Side-chain preferences of a minibinder against an Archaeoglobales phage protein

A site that mixes exposed hydrophobic groups with lysines poses a double problem: a binder must cover the nonpolar surface without stripping water from charges that it cannot pair. The target, a phage protein from Archaeoglobales, presented such a site across its N-terminal helix and nearby strands and loops.

Target sequence: MSFEKILENKGTLVNLIQISKVDNQGYLEVQETVVQAKMIILPLKSEERQFWQEIGISKAEMKAYTDVDLKTGWQVEVDGKRYTIRAYENYGTYKKAILEAME

Starting minibinder, 83 residues: MSSSSSSSKASKLLRRALEAFEEDEEAFRSDLREFLKAEGITSKDDLKKRIFELVIEDDDDILDMVLENMPKVKKRMEDFFDQ

The two are predicted to dock like this:
Amino acid sequence: MSFEKILENKGTLVNLIQISKVDNQGYLEVQETVVQAKMIILPLKSEERQFWQEIGISKAEMKAYTDVDLKTGWQVEVDGKRYTIRAYENYGTYKKAILEAME
Amino acid sequence: MSSSSSSSKASKLLRRALEAFEEDEEAFRSDLREFLKAEGITSKDDLKKRIFELVIEDDDDILDMVLENMPKVKKRMEDFFDQ
């Protein structure tokens, strides 16, 4: 049993929006690169929501499990809804990310 | 009375073991042993196959618990058979 097999069966194809700041003639510009990635998207449990709310991430709604590279501040778009990656933890062969809803 | 109830029982037993894993080693071992006995599992490969089936066919609670703890749970369950 491997994460790869679980991801194949339970994962959803999402847009991963990689965000960087690029210096353009003295002005910082936001540059977005969109790649497709497969992730398992699950709702946060009530205890998890409370934990993240107490730390100040009040709109944390979802968590994602994936094996692609992540960075805080990048975004995930699934079913037309965008989330900001506010935190992630590396488990070795896969990662867990906390997704905050964007208004 | 139908055999479909054994699949639901398997999910409940596995969930109990996974919940115990985070809190109490003795409870984890006891719950895991009960799961293995109820399912007739005697090898690491059969355990892995059965957990995979429950993750895929059952509700998101099992999936969530497995993914949250998978590296530690996999090692502990495999070590259980190697002792």

All structures and binding outcomes were computed from models of the complex, and none was measured. Initially, I51, F52 and I56 of binder helix 3 lay along the target's N-terminal segment. Helix 4 set L63 and L67 against largely nonpolar surface and paired D64 and E68 with target lysines, while M70 of helix 5 met target Y94. Each variant introduced one or more swaps into the current lead, the best binder up to that point.

(1) Next to the starting design, the I56Q/D61E/L67M variant was predicted to bind equally well. Binder M67 kept the leucine's contacts and added packing against target I6 and Y94. Q56 hydrogen-bonded to target N9 but left K10, and binder position 61 still had no lasting partner. The swaps were not retained.

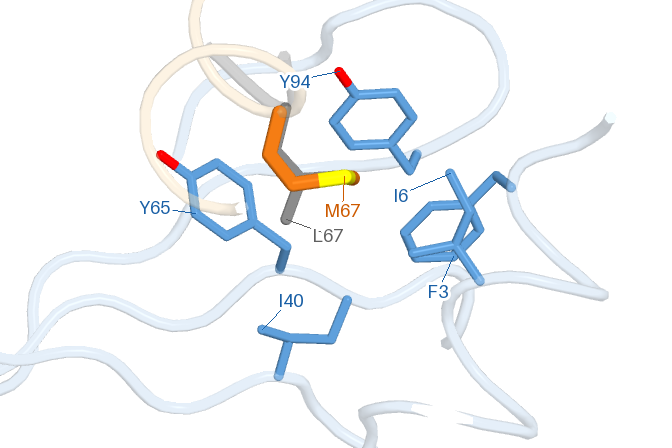
L67M among target F3, I6, I40, Y65 and Y94, with the old side chain gray, the new one orange and target residues blue. The close-ups each come from a single predicted structure, whose polar contacts are dashed; the text counts only contacts that most of the models share.

(2) With I56Q/V66N/E68Q, engagement of the target was expected to be impaired. Binder E68 had bonded to target Y65, Y91 and K96, whereas V66 had only grazed the surface. The variant could not be placed reliably, so the responsible swap remained unknown.

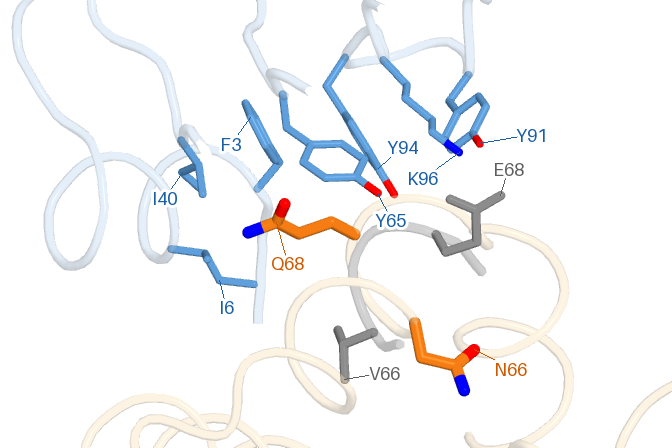
E68Q and V66N, overlaid on the earlier pose, near target Y65, Y91, Y94 and K96.

(3) I56H/D60N/L67R was flagged in the prediction as probably looser than the current lead. No dependable complex emerged. Arginine at binder position 67 would bring a charge against target F3, I40 and Y65, a plausible penalty that was not isolated from the other swaps.

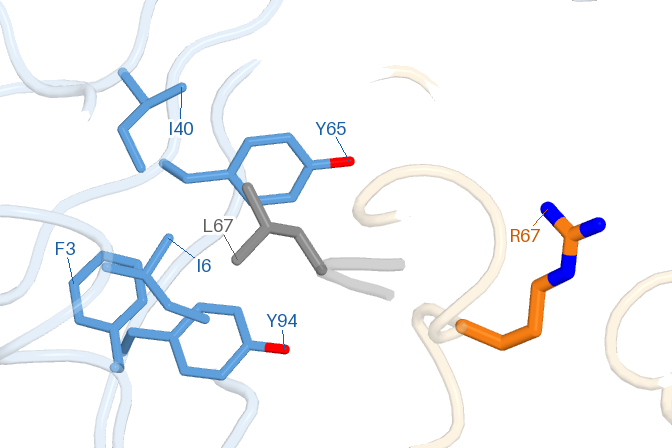
L67R, overlaid on the earlier pose, near target F3, I40 and Y65.

(4) Compared with the current lead, D58Q/L63N/P71E was predicted to bind worse, and its position was uncertain. Binder D58 and P71 had been peripheral, but L63 had rested on target K10 and L42, where a shorter, polar asparagine may have been a poor substitute.

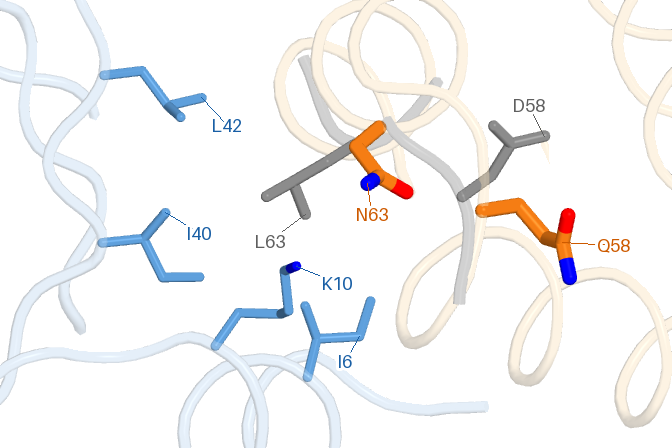
L63N and D58Q, overlaid on the earlier pose, near target K10, I40 and L42.

(5) When the binder took on E68A, its modelled engagement was preserved. Alanine gave up the salt bridge to target K96 and hydrogen bonds to Y65 and Y91. Relief of repulsion from target E48, and a new hydrogen bond from binder D64 to target Y65, may have compensated. The lead kept E68.

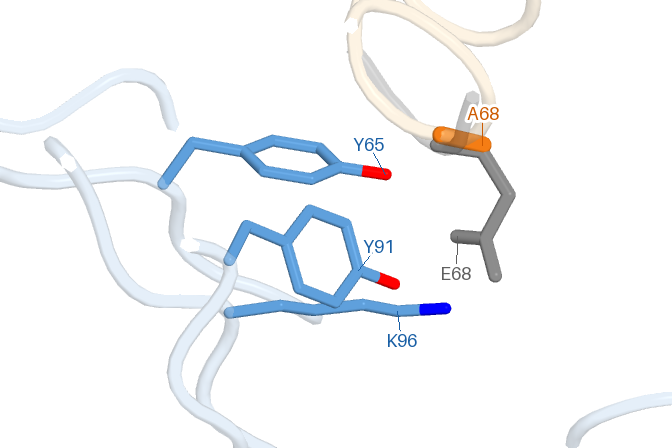
E68A beside target Y65, Y91 and K96.

(6) The prediction marked F52W/V55K/M70F as probably looser than the current lead, without settling on a binding geometry. Bulkier rings might have crowded the interface, or binder K55 might have been repelled by target K10; these effects could not be separated.

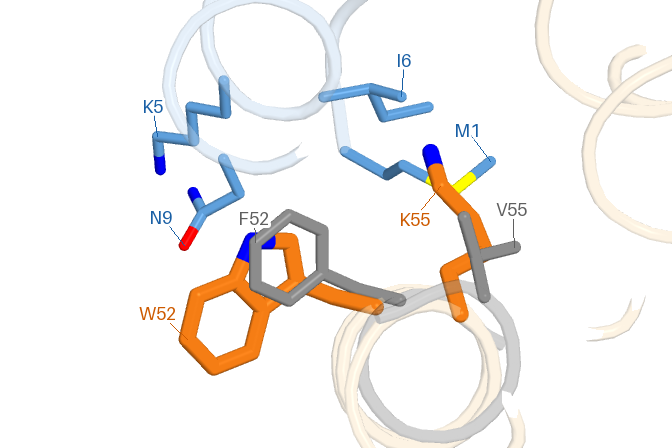
F52W and V55K, overlaid on the earlier pose, near target M1, K5, I6 and N9.

(7) Against the current lead, F52D/I56W/D64E was computed to bind worse. The swaps altered residues facing the target's N-terminal helix and lengthened the acid paired with target K45 and K63. No trustworthy structure was available to explain the loss.

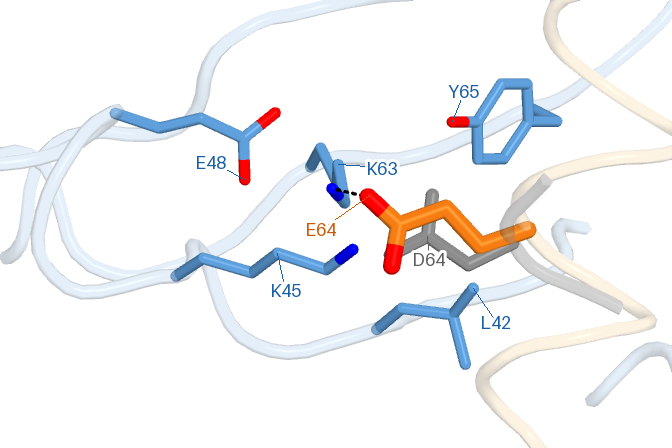
D64E beside target L42, K45, E48, K63 and Y65.

(8) With D64N/V66I/E68Q, predicted engagement was impaired and the docking unresolved. The variant neutralized the acids paired with target K45, K63 and K96. Since E68A had been tolerated, loss of charge at binder position 68 alone was an unlikely explanation.

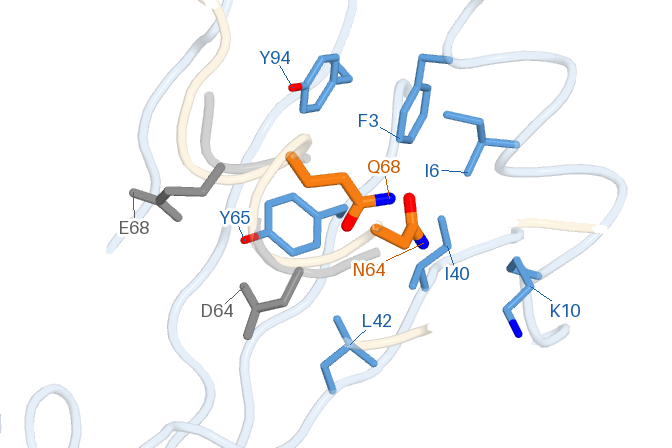
E68Q and D64N, overlaid on the earlier pose, near target I40, L42, Y65 and Y94.

(9) L67Y was modelled as probably looser than the current lead. This swap alone left the binder without a reliable placement. Since methionine had been accommodated, the space between target F3, I40 and Y65 seemed to suit a pliable nonpolar chain better than a rigid phenolic ring.

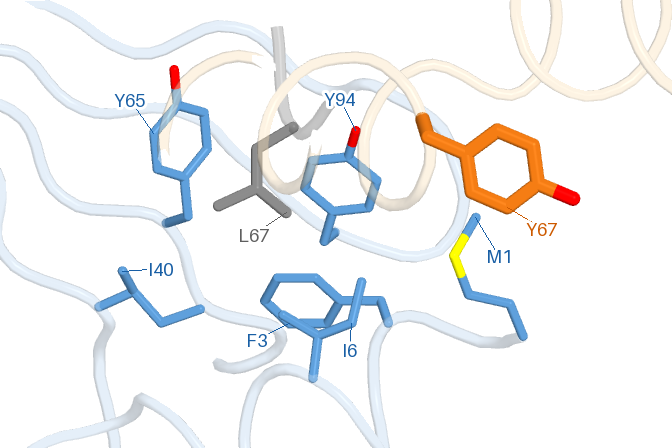
L67Y, overlaid on the earlier pose, near target F3, I40, Y65 and Y94.

(10) Next to the current lead, D60E was predicted to bind equally well. The longer acid still lay against target L42, and added packing between binder D64 and target K45 brought no evident benefit. The swap was not kept.

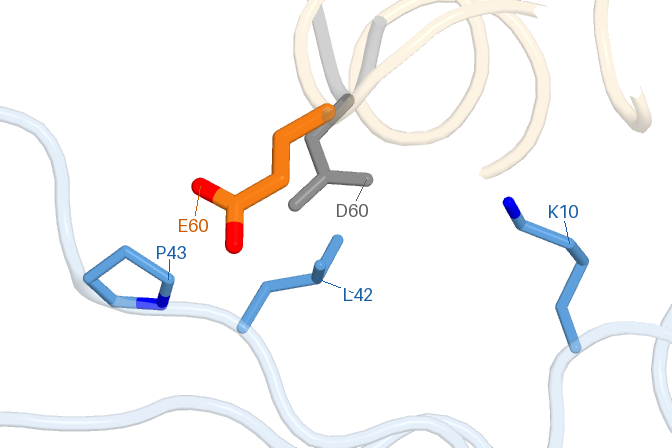
D60E beside target K10, L42 and P43.

(11) Adopting I56Q/L63Q/P71R was expected to impair engagement, and no clear bound arrangement was found. I56Q had appeared in a tolerated variant, so suspicion fell on binder Q63, a polar group facing target L42, or on loss of the proline.

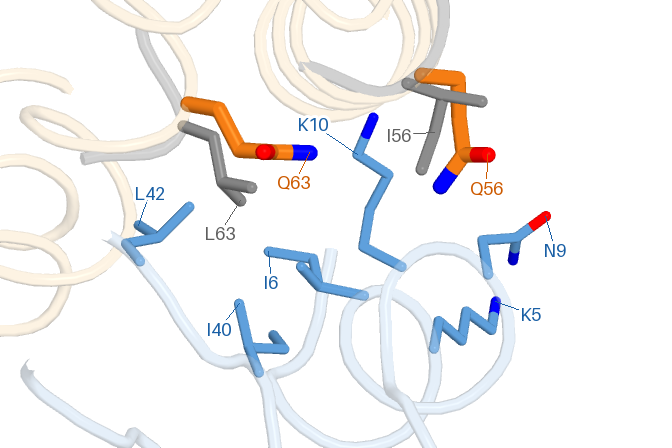
L63Q and I56Q, overlaid on the earlier pose, near target N9, K10 and L42.

(12) F52L was flagged as probably indistinguishable from the current lead in predicted binding. Leucine retained target K5 and I6 but lost M1, while binder D60 gained a salt bridge to target K10. The aromatic ring thus appeared dispensable, though the lead was unchanged.

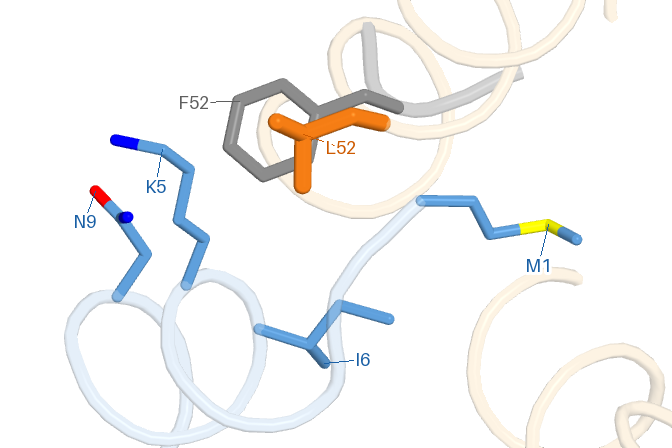
F52L beside target M1, K5, I6 and N9.

(13) Relative to the current lead, I56K/D60M/L67T was predicted to bind worse, with no credible geometry. Threonine may have underfilled the space occupied by binder L67, and K56 would have approached the like charge of target K10, but neither effect was tested alone.

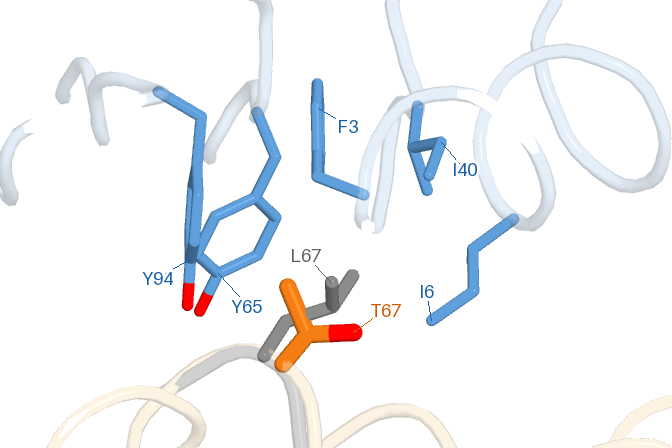
L67T, overlaid on the earlier pose, near target F3, I40 and Y65.

(14) When the binder took on V55D/D60M/P71Y, computed engagement was impaired. Binder D60 had leaned on target L42, while V55 and P71 had made only glancing contact. The resulting model was too uncertain to reveal a cause.

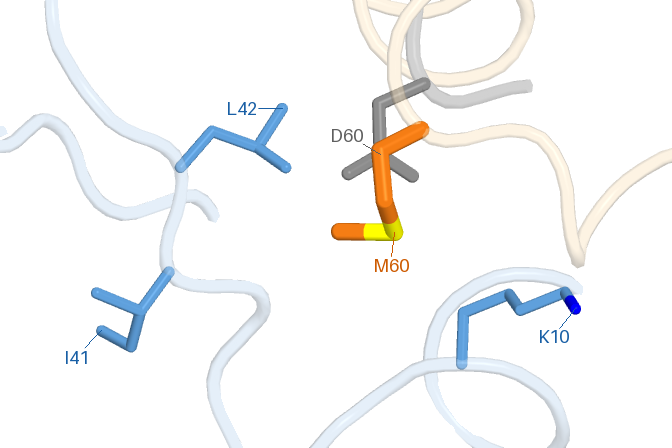
D60M beside target K10, I41 and L42.

(15) Modelling rated F52M/I56F/D61R as probably indistinguishable from the current lead. Binder M52 still covered target M1, K5 and I6, F56 still met target N9 and K10, and binder R61 found no stable partner. These nonpolar exchanges apparently conserved the packing, and the starting design remained the lead.

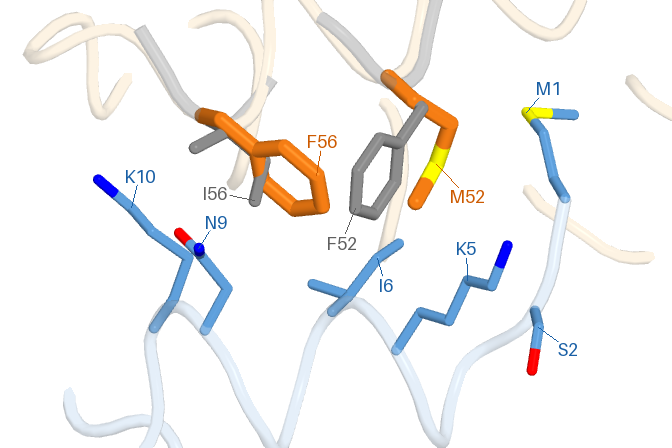
F52M and I56F beside target M1, K5, I6, N9 and K10.

(16) Next to the current lead, F52E was predicted to bind far better. Where phenylalanine had offered only packing, glutamate formed a salt bridge with target K5 and a hydrogen bond to the backbone of target S2. An acid plausibly suited both the lysine and the start of the helix. Elsewhere, binder D60, V66 and L67 gained contacts with target K10, M1 and Y94, respectively, while binder I51 and M70 lost packing. This variant became the lead.

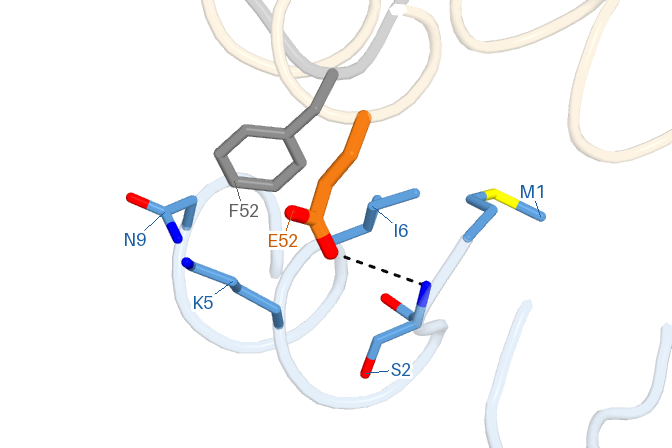
F52E beside target M1, S2, K5 and I6.

(17) Adding P71K was expected to impair engagement. In the new lead, binder P71 rested against target Y91 and Y94, whereas lysine held no persistent contact. The compact proline ring probably suited these tyrosines, and packing gained elsewhere did not make up the difference.

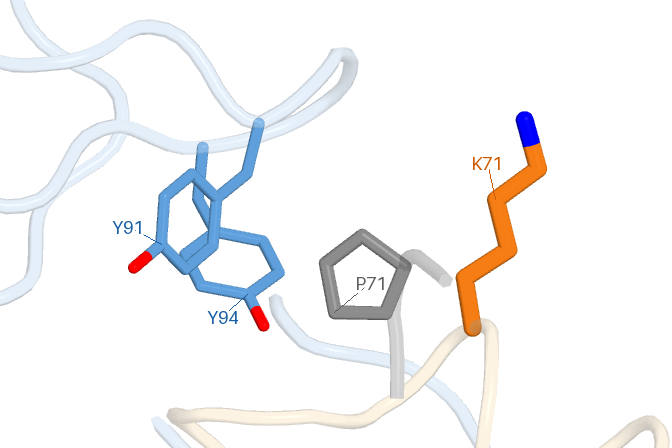
P71K beside target Y91 and Y94.

(18) E52Q was flagged in the prediction as probably far looser than the current lead. Glutamine kept the hydrogen bond to target S2 and the packing on K5, but lost the salt bridge. Because the side chains are similar in size, this pointed to charge as the main factor, although binder D60 and P71 also lost contacts with target K10 and Y94. The lead kept E52.

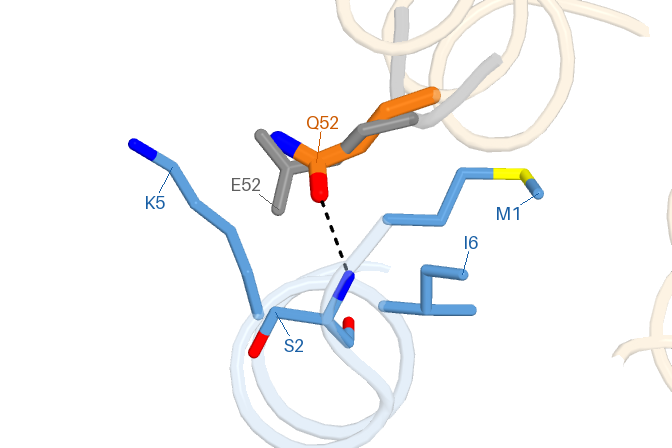
E52Q beside target M1, S2, K5 and I6.

(19) Compared with the current lead, K48L/D58G/D64Q was predicted to bind far better. Binder K48 and D58 had scarcely reached the target; now L48 packed against target M1 and the G58 backbone hydrogen-bonded to target K10, perhaps helped by a more flexible loop. Q64 exchanged the salt bridge to target K63 for a hydrogen bond and left target L42. No swap could be credited individually, and all were carried forward.

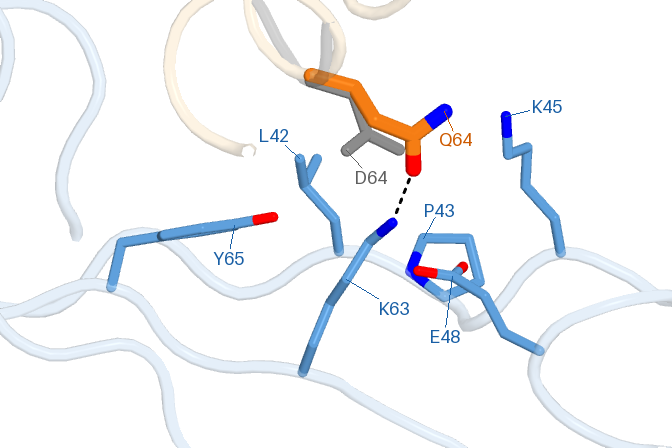
D64Q beside target L42, K45, E48 and K63.

The best design overall was K48L/F52E/D58G/D64Q, which had a confidently modelled interface and was predicted to bind far better than the start.

Final sequence: MSSSSSSSKASKLLRRALEAFEEDEEAFRSDLREFLKAEGITSKDDLLKRIEELVIEGDDDILQMVLENMPKVKKRMEDFFDQ

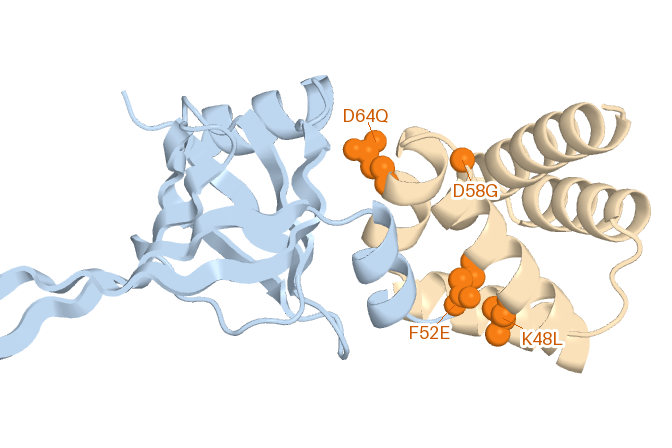
The final complex, with the target pale blue, the binder pale orange and side chains differing from the start as orange spheres.

For this target, the predictions most clearly favored glutamate at binder position 52, facing target K5 and the S2 backbone. Nonpolar residues and glutamine served less well, and aspartate appeared only in an unfavorable combination. They also favored a nonpolar center, with binder L63 against target I40 and L42, leucine or possibly methionine at 67 against target F3, I40 and Y65, and proline at 71 beside target Y91. Binder L48, G58 and Q64 were favored as a set, while positions 56, 60, 61 and 68 tolerated some change. The predictions argued against neutralizing binder E52 or introducing tyrosine at 67 or lysine at 71 and, less certainly because the swaps came in groups, against charges at 55 and polar residues at 63 or 67.